# Exploring a minibinder against an inosine/xanthosine triphosphatase

The target is a probable inosine/xanthosine triphosphatase from Thermoprotei, or possibly one domain of it. The site spans helices, strands and loops, mixing aromatic, aliphatic and acidic side chains.

Target sequence: MFVAIGSTNKAKVEAVKEALKIIGLNADVISVNVESGVSSQPFCHETFVGAKNRAYNALNATNADIGIGIEGGICYYENKYLAFAVVYAANKEGLENFSFSMAFSLPYSMVKHILEGRELGEATDLIFSTKDSKQHEGAIGYLTKVITRKELYIQPVIAALYPFYNKIE

Starting 78-residue binder: MPLAERIIELGGRLIEARRRGDDAAFARTYAELAQAVPDSGTDDKRIHARARMIPYVPDDEPEQIRLISELAEVVAEQ

Predicted starting complex, target first:
């Protein structure tokens, strides 16, 4: 079985591999760079659209049995700007599902950069890059100092995939 | 009408539509605002980012006013 992820980002690819190992699904992972069809810094529902597009573009660009898209975004909730990700999974038979990562609040100093048109990764680099050589851990890694970007994606990938290995009527 | 003045006018209509709970008027007014930005021909990321965030804060009037005001200010710098 082949599972395609619509990204070449290492944390996303490794999270898919780890999720498949935890599930016990024997699959080879194909990573492919695809278009999201949305802004490079999606907001709210744009994030869902981006994840869905990546899943289907990965599925259609490969001979994979399942396509996966992971898209990071930002949304406003209860007077906070929250970062999160959407995971979308689909097969060629019309089965599809999605999930959300945990969401976590951003300090306004990062939000200012986002509203200036920067991506979350760029905002993270501007705030932290002069103090830490681990520039690719993403906002969650730099803010929490203990949660890795890979760890952020593992649980939502499992949650998106359950209908493909656990059929519930 | 200059884009900054149009943003302020549309922003006032967005706030009024939200205050009276008129979701259809809000959606139509936001569609006008969302179209006014590309019609201006600007590629300024500060303008596009703020314009795209406005519909996602409708239940927080102070933040919505702030986004609209900042959008108008950035546009007026042009």
């Amino acid at each position: 079985m082949f599972v395609a992820i619509g990204s070449t980002n290492k944390a996303k690819v490794e999270a898919v591999k780890e999720a498949l190992k935890i599930i016990g699904l024997n699959a080879d992972v194909i990573s492919v760079n695809v278009e999201s069809g949305v802004s490079s810094q999606p907001f709210c529902h744009e994030t869902f659209v981006g994840a869905k597009n990546r899943a289907y573009n990965a599925l259609n660009a490969t001979n994979a049995d399942i396509g996966i898209g992971i898209e990071g975004g930002i949304c406003y909730y209860e007077n906070k700007y929250l970062a999160f990700a959407v995971v979308y999974a689909a097969n060629k038979e019309g089965l599809e599902n999605f999930s959300f990562s945990m969401a976590f609040s951003l300090p306004y100093s990062m939000v200012k950069h986002i509203l200036e048109g920067r991506e979350l990764g760029e905002a993270t680099d501007l705030i932290f890059s002069t103090k830490d050589s681990k520039q690719h851990e993403g906002a969650i890694g730099y803010l929490t100092k203990v949660i890795t970007r890979k760890e952020l994606y593992i649980q939502p990938v499992i949650a998106a995939l359950y209908p493909f290995y656990n059929k519930i009527e | 009408m200059p884009l900054a003045e149009r943003i302020i006018e549309l922003g006032g209509r967005l706030i009024e539509a939200r205050r009276r709970g008129d979701d259809a008027a809000f959606a139509r007014t936001y569609a006008e605002l969302a179209q006014a930005v590309p019609d201006s021909g600007t590629d300024d990321k500060r303008i596009h980012a703020r314009a795209r965030m406005i519909p996602y804060v409708p239940d927080d009037e102070p933040e919505q006013i702030r986004l609209i005001s900042e959008l108008a200010e950035v546009v007026a710098e042009q």

All structures and shifts in binding described here come from computation, with no experimental confirmation. Each mutant is made from the parent sequence, meaning the best design up to that point, and every replacement is in the binder.

## I15V, R19E, P38R and I65E

What happens when these positions in helices 1, 2 and 4, none in steady contact with the target, change together?

Predicted affinity increases, and this mutant becomes the parent sequence. The new residues also stay off the target, so contacts do not explain the gain.

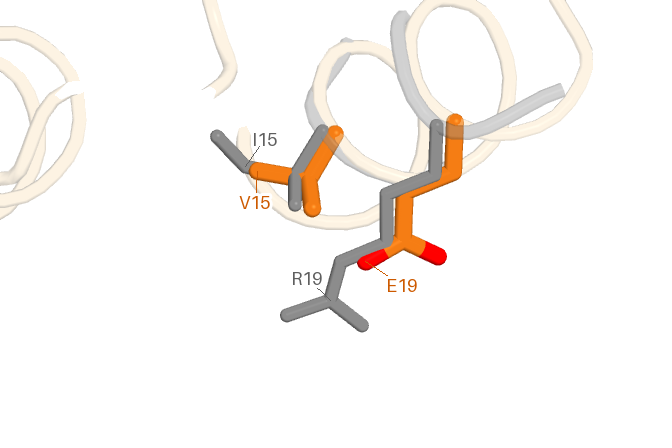
I15V and R19E, with old side chains gray and new ones orange; target residues, blue in other close-ups, are too distant to appear. Only one of the repeated predictions is pictured each time, with dashes for its possible hydrogen bonds; some don't hold up in repeat predictions, and the text doesn't count them.

## P2S

Does it matter if P2, a loop residue with no lasting target contact, becomes serine?

The replacement is predicted to be tolerated, with essentially no change, and is not kept. Serine finds no partner either.

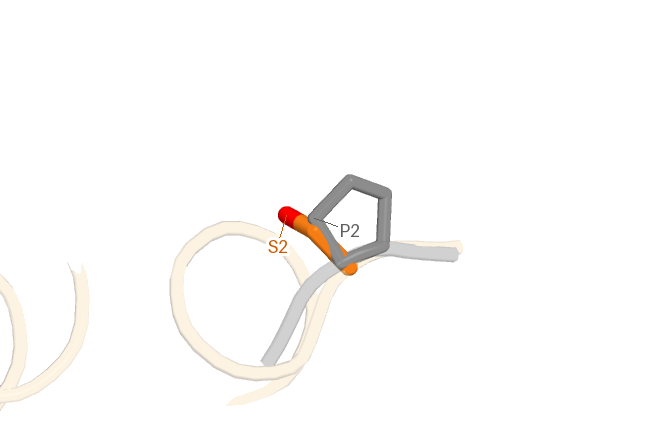
P2S, with no target residue near enough to draw.

## E63R

In helix 4, E63 lies against the target's Y76 and Y81 and hydrogen-bonds to Y81. What does reversing its charge do?

Predicted affinity decreases sharply. Arginine touches Y76 and hydrogen-bonds to target Y76 and N79, but leaves Y81, while binder R66 loses its bond to target Y108. The new bonds apparently cannot make up for the old.

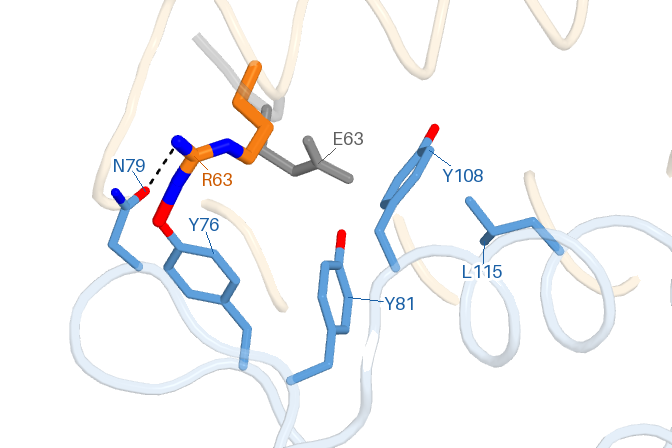
E63R among target Y76, N79, Y81 and Y108.

## E63D

What if the same glutamate keeps its charge but is shortened by one carbon?

This mutant comes out far behind in the prediction. Aspartate still touches target Y76 but no longer Y81. Both replacements give up Y81, suggesting that glutamate's reach to this tyrosine matters beyond charge alone.

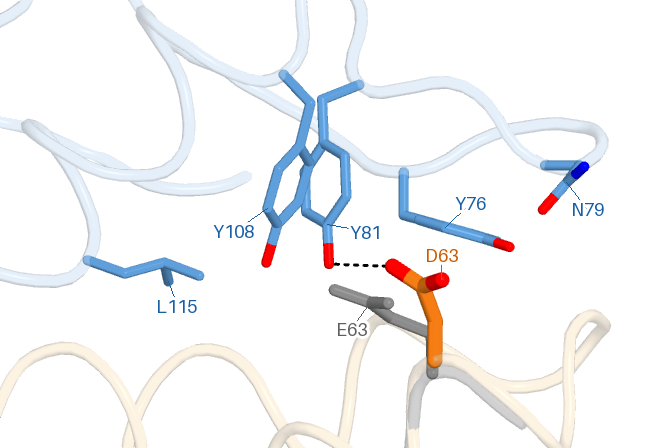
E63D near target Y76 and Y81.

## A49E, R52E, Y56R and L67V

Binder A49 and L67 touch target L115, Y56 rests against target F43 and C44, and R52 engages target S39, Q41, F43 and E46. How does replacing them all turn out?

It is predicted to be severely damaging, and the binder cannot be placed reliably. Turning the salt bridge with E46 into a meeting of negative charges is one plausible cause.

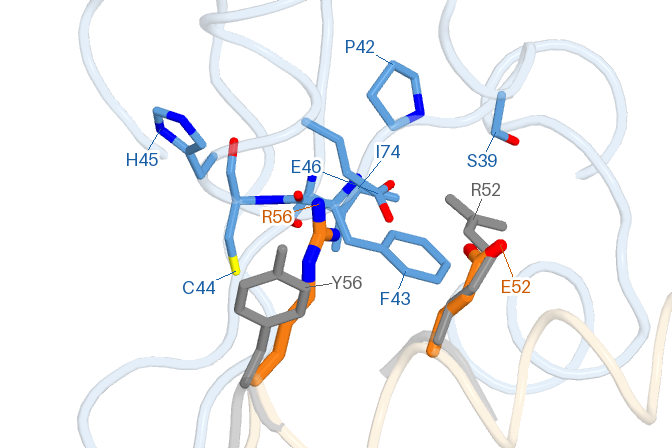
R52E and Y56R laid onto the parent's pose, near target F43, C44 and E46.

## R46L, A49M, P58A and L67P

Binder R46 meets target E116, P58 meets target Y76, and A49 and L67 share target L115. What follows from changing this group?

Predicted affinity is much lower, with no dependable binding arrangement. Proline at 67 may disrupt helix 4, since it lacks a backbone amide hydrogen, though its effect is not isolated.

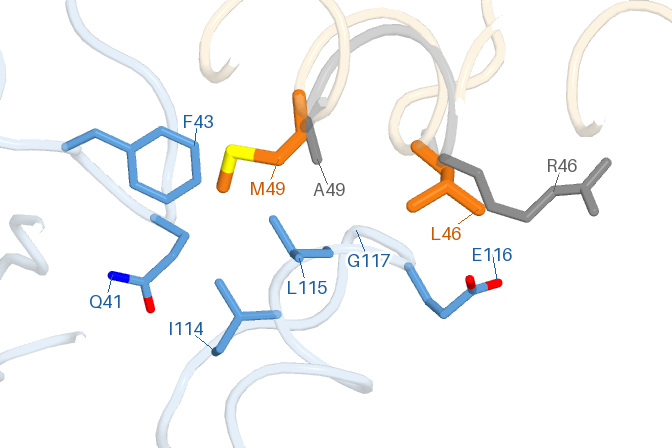
A49M and R46L laid onto the parent's pose, beside target L115 and E116.

## P58A

What does P58A do alone, removing the loop proline that touches target Y76?

It is favored by the calculation and joins the parent sequence. Alanine makes no steady target contact, so the benefit may lie in a less constrained loop. The previous mutant's loss therefore probably stems from its other replacements.

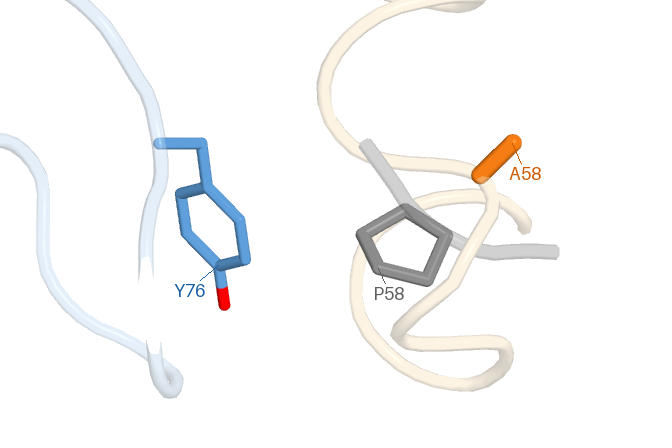
P58A beside target Y76.

## K45G, R46W, V57R and E70R

Binder R46 contacts target E116, and V57 sits against target Y76 and Y81. K45 only grazes target E116 and G117, as E70 does target Y108. How does this combination fare?

The calculation strongly disfavors it and yields no trustworthy placement. Glycine may loosen helix 3, or arginine may crowd the tyrosines where compact valine fits.

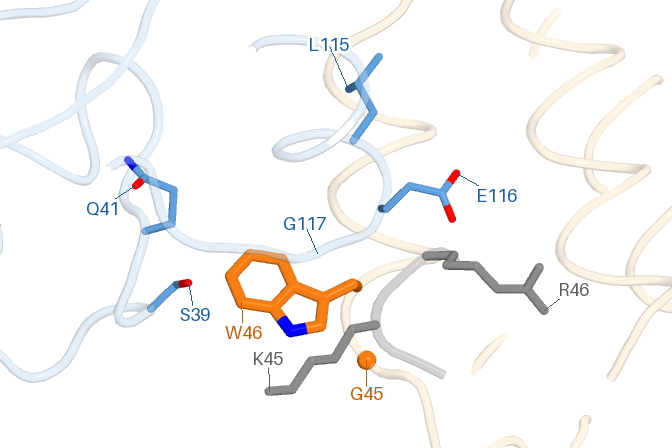
R46W and K45G laid onto the parent's pose, near target E116 and G117.

## I8L, E32Q, P55R and L71T

These residues, one from each helix, have no stable target partners. Does replacing them make a difference?

The set is predicted to be advantageous and is carried forward. The new R55 forms a salt bridge with target E46, while the others remain out of contact. That bridge, and removing a proline from helix 3, could explain the gain, but P55R is not tested alone.

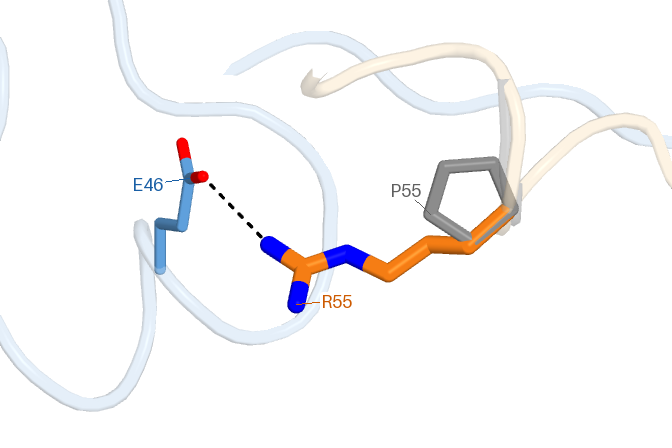
P55R with target E46.

## A49Y, R50Y, D60S and R66L

Binder A49 and R50 touch target L115, and R50 also bonds to its backbone and pairs with target E116. D60 and R66 hydrogen-bond to target Y76 and Y108, respectively. What is the effect of these uncharged replacements?

Predicted affinity decreases greatly, and the binder's position becomes uncertain. Giving up several polar anchors at once is a likely reason.

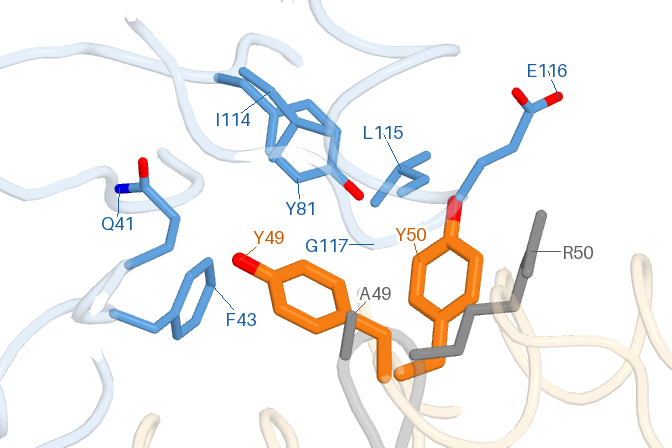
A49Y and R50Y near target L115 and E116.

## I7V, D23S, Q32E and Y56Q

Of these, only Y56 in helix 3 contacts the target, at F43 and C44. How does the mutant compare?

It comes out well behind in the prediction. Q56 retains C44 but loses F43, and binder R55 loses its bridge to target E46. The aromatic ring may support this whole patch, although the other replacements could contribute.

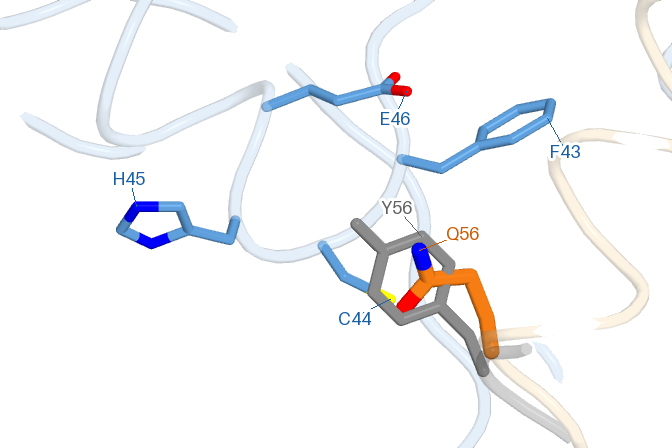
Y56Q with target F43, C44 and E46.

## R50W, M53F, Y56L and D60Y

Binder M53 nestles among target F43, Y81 and L115. What if it changes along with R50, Y56 and D60, whose target partners include E116, F43 and Y76, respectively?

Predicted affinity is far lower, and no convincing complex emerges. The new rings may be too bulky, and tryptophan cannot reproduce arginine's salt bridge.

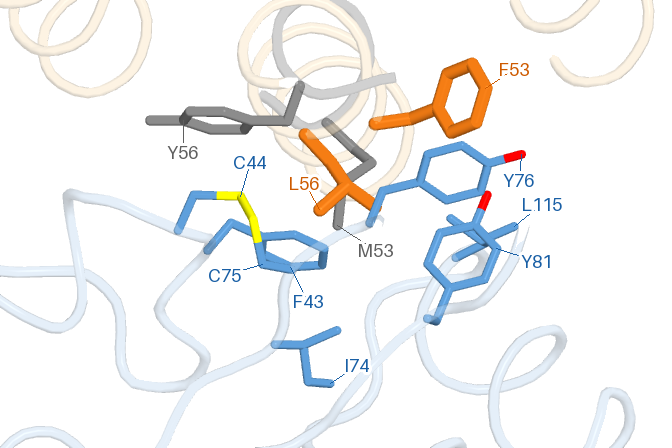
Y56L and M53F near target F43, C44, Y81 and L115.

## R50Y, R52K, M53K and E63V

Binder R50 and R52 pair with target E116 and E46, while M53 and E63 both contact target Y81. What comes of exchanging them?

The combination is predicted to be highly damaging, leaving the binding geometry unresolved. Lysine at 53 would put charge in a hydrophobic patch, and valine's side chain cannot hydrogen-bond to Y81; either may contribute.

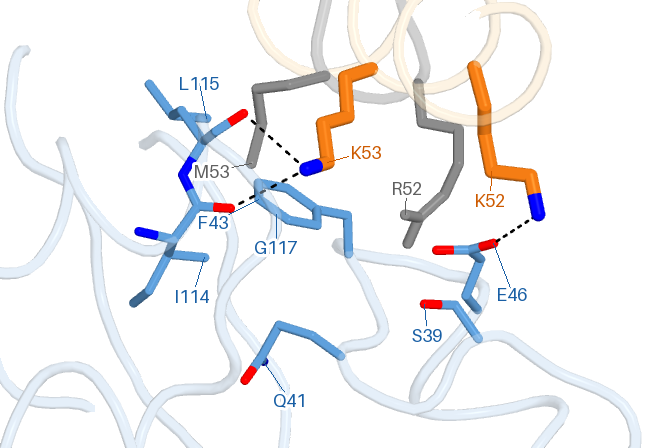
R52K and M53K near target F43, E46 and L115.

## K45A, R46L, A49L and R50I

This stretch of helix 3 faces target L115, E116 and G117, with K45 making only glancing contact. How does a more hydrophobic version do?

It is heavily disfavored by the calculation, which finds no reliable fit. Acidic E116 and the backbone of L115 probably need a polar partner such as R50.

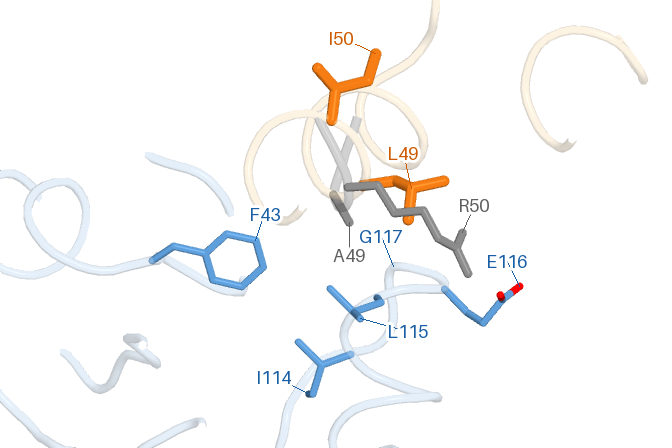
A49L and R50I laid onto the parent's pose, beside target L115 and E116.

## Y30F, A31R, M53F and A58Q

Here only M53 has steady target partners, namely F43, Y81 and L115. What happens when it becomes aromatic alongside the other replacements?

Predicted affinity decreases steeply. F53 keeps those partners and adds target C75 and Y76, so lost contacts are not the explanation. A rigid ring may fit less comfortably than flexible methionine, or the other replacements may unsettle the binder.

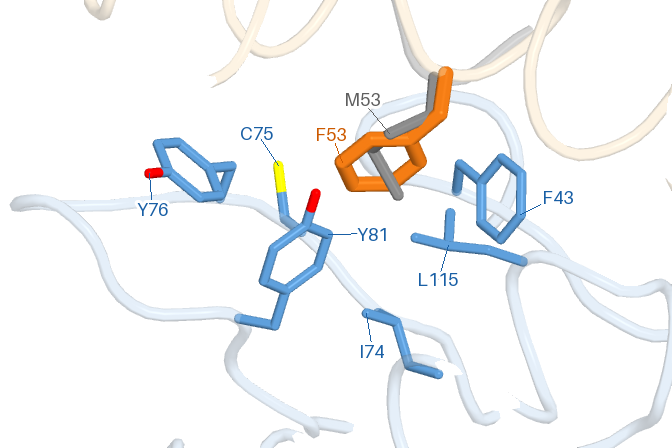
M53F among target F43, C75, Y76, Y81 and L115.

## R52H

In helix 3, R52 leans on target F43, bonds to the backbone of target Q41 and forms a salt bridge with target E46. What does histidine do there?

It is predicted to be very damaging. H52 keeps F43, but loses Q41 and offers E46 only a hydrogen bond. Shorter and mostly neutral, histidine seems to lack the necessary reach and charge.

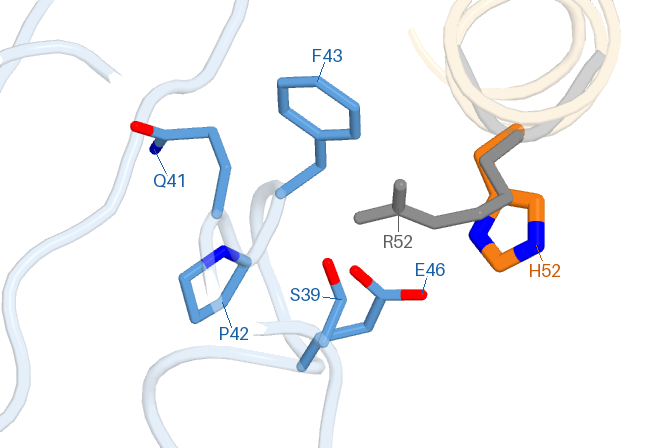
R52H with target Q41, F43 and E46.

## Q35R, A49Q, R55E and D60N

Binder A49 touches target L115, R55 pairs with target E46, D60 bonds to target Y76, and Q35 has no steady partner. Where does this set land?

Far behind in the prediction. Q49 and binder K45 gain contact with target G117, and N60 adds a bond to target N79, but E55 loses the salt bridge. Repulsion from E46 may outweigh the additions, though no replacement is isolated.

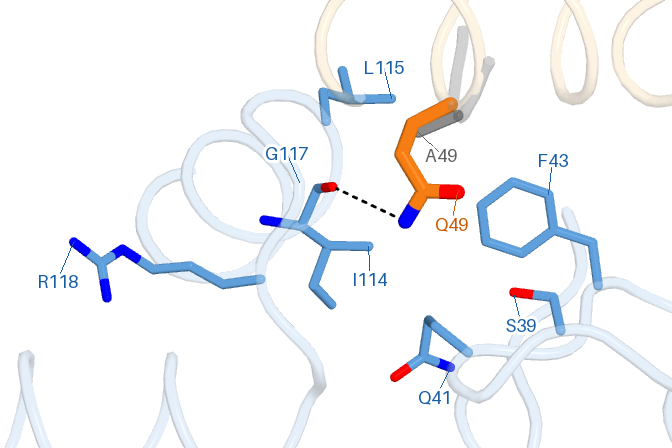
A49Q near target L115 and G117.

## What does this target want from a binder?

The best design carries I8L, I15V, R19E, E32Q, P38R, P55R, P58A, I65E and L71T. Its predicted affinity is much higher than the starting binder's, and its interface is modelled with confidence.

Final sequence: MPLAERILELGGRLVEARERGDDAAFARTYAQLAQAVRDSGTDDKRIHARARMIRYVADDEPEQERLISETAEVVAEQ

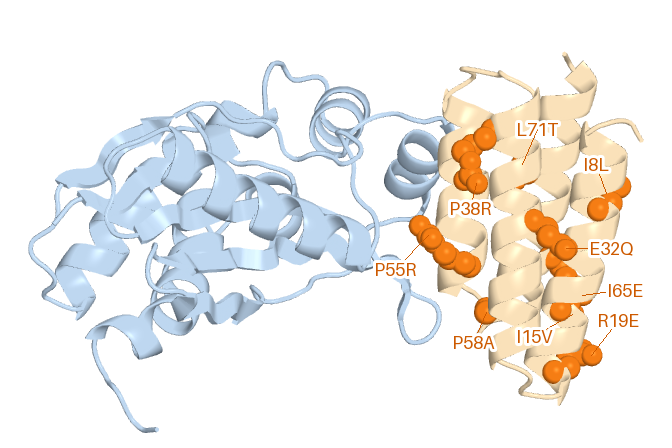
The final complex, with the target pale blue, the binder pale orange and side chains that differ from the start as orange spheres.

The predictions favor a hydrophobic center on binder helix 3: small A49, flexible M53, aromatic Y56 and compact V57. Together with L67 in helix 4, these cover target F43, C44, Y76, Y81 and L115.

Around that center, they favor arginines at 52 and 55 facing target E46, and at 46 and 50 facing target E116. Binder D60, E63 and R66 hydrogen-bond to target Y76, Y81 and Y108, respectively. Single replacements support arginine at 52, glutamate at 63 and alanine over proline at 58; the other preferences are inferred from contacts and grouped changes.

The calculations argue against shortening or reversing the charged anchors, and suggest avoiding extra bulk or charge in the center. Added contacts alone are a poor guide: the predicted gains come from preserving the central interface while changing its edges and positions away from it.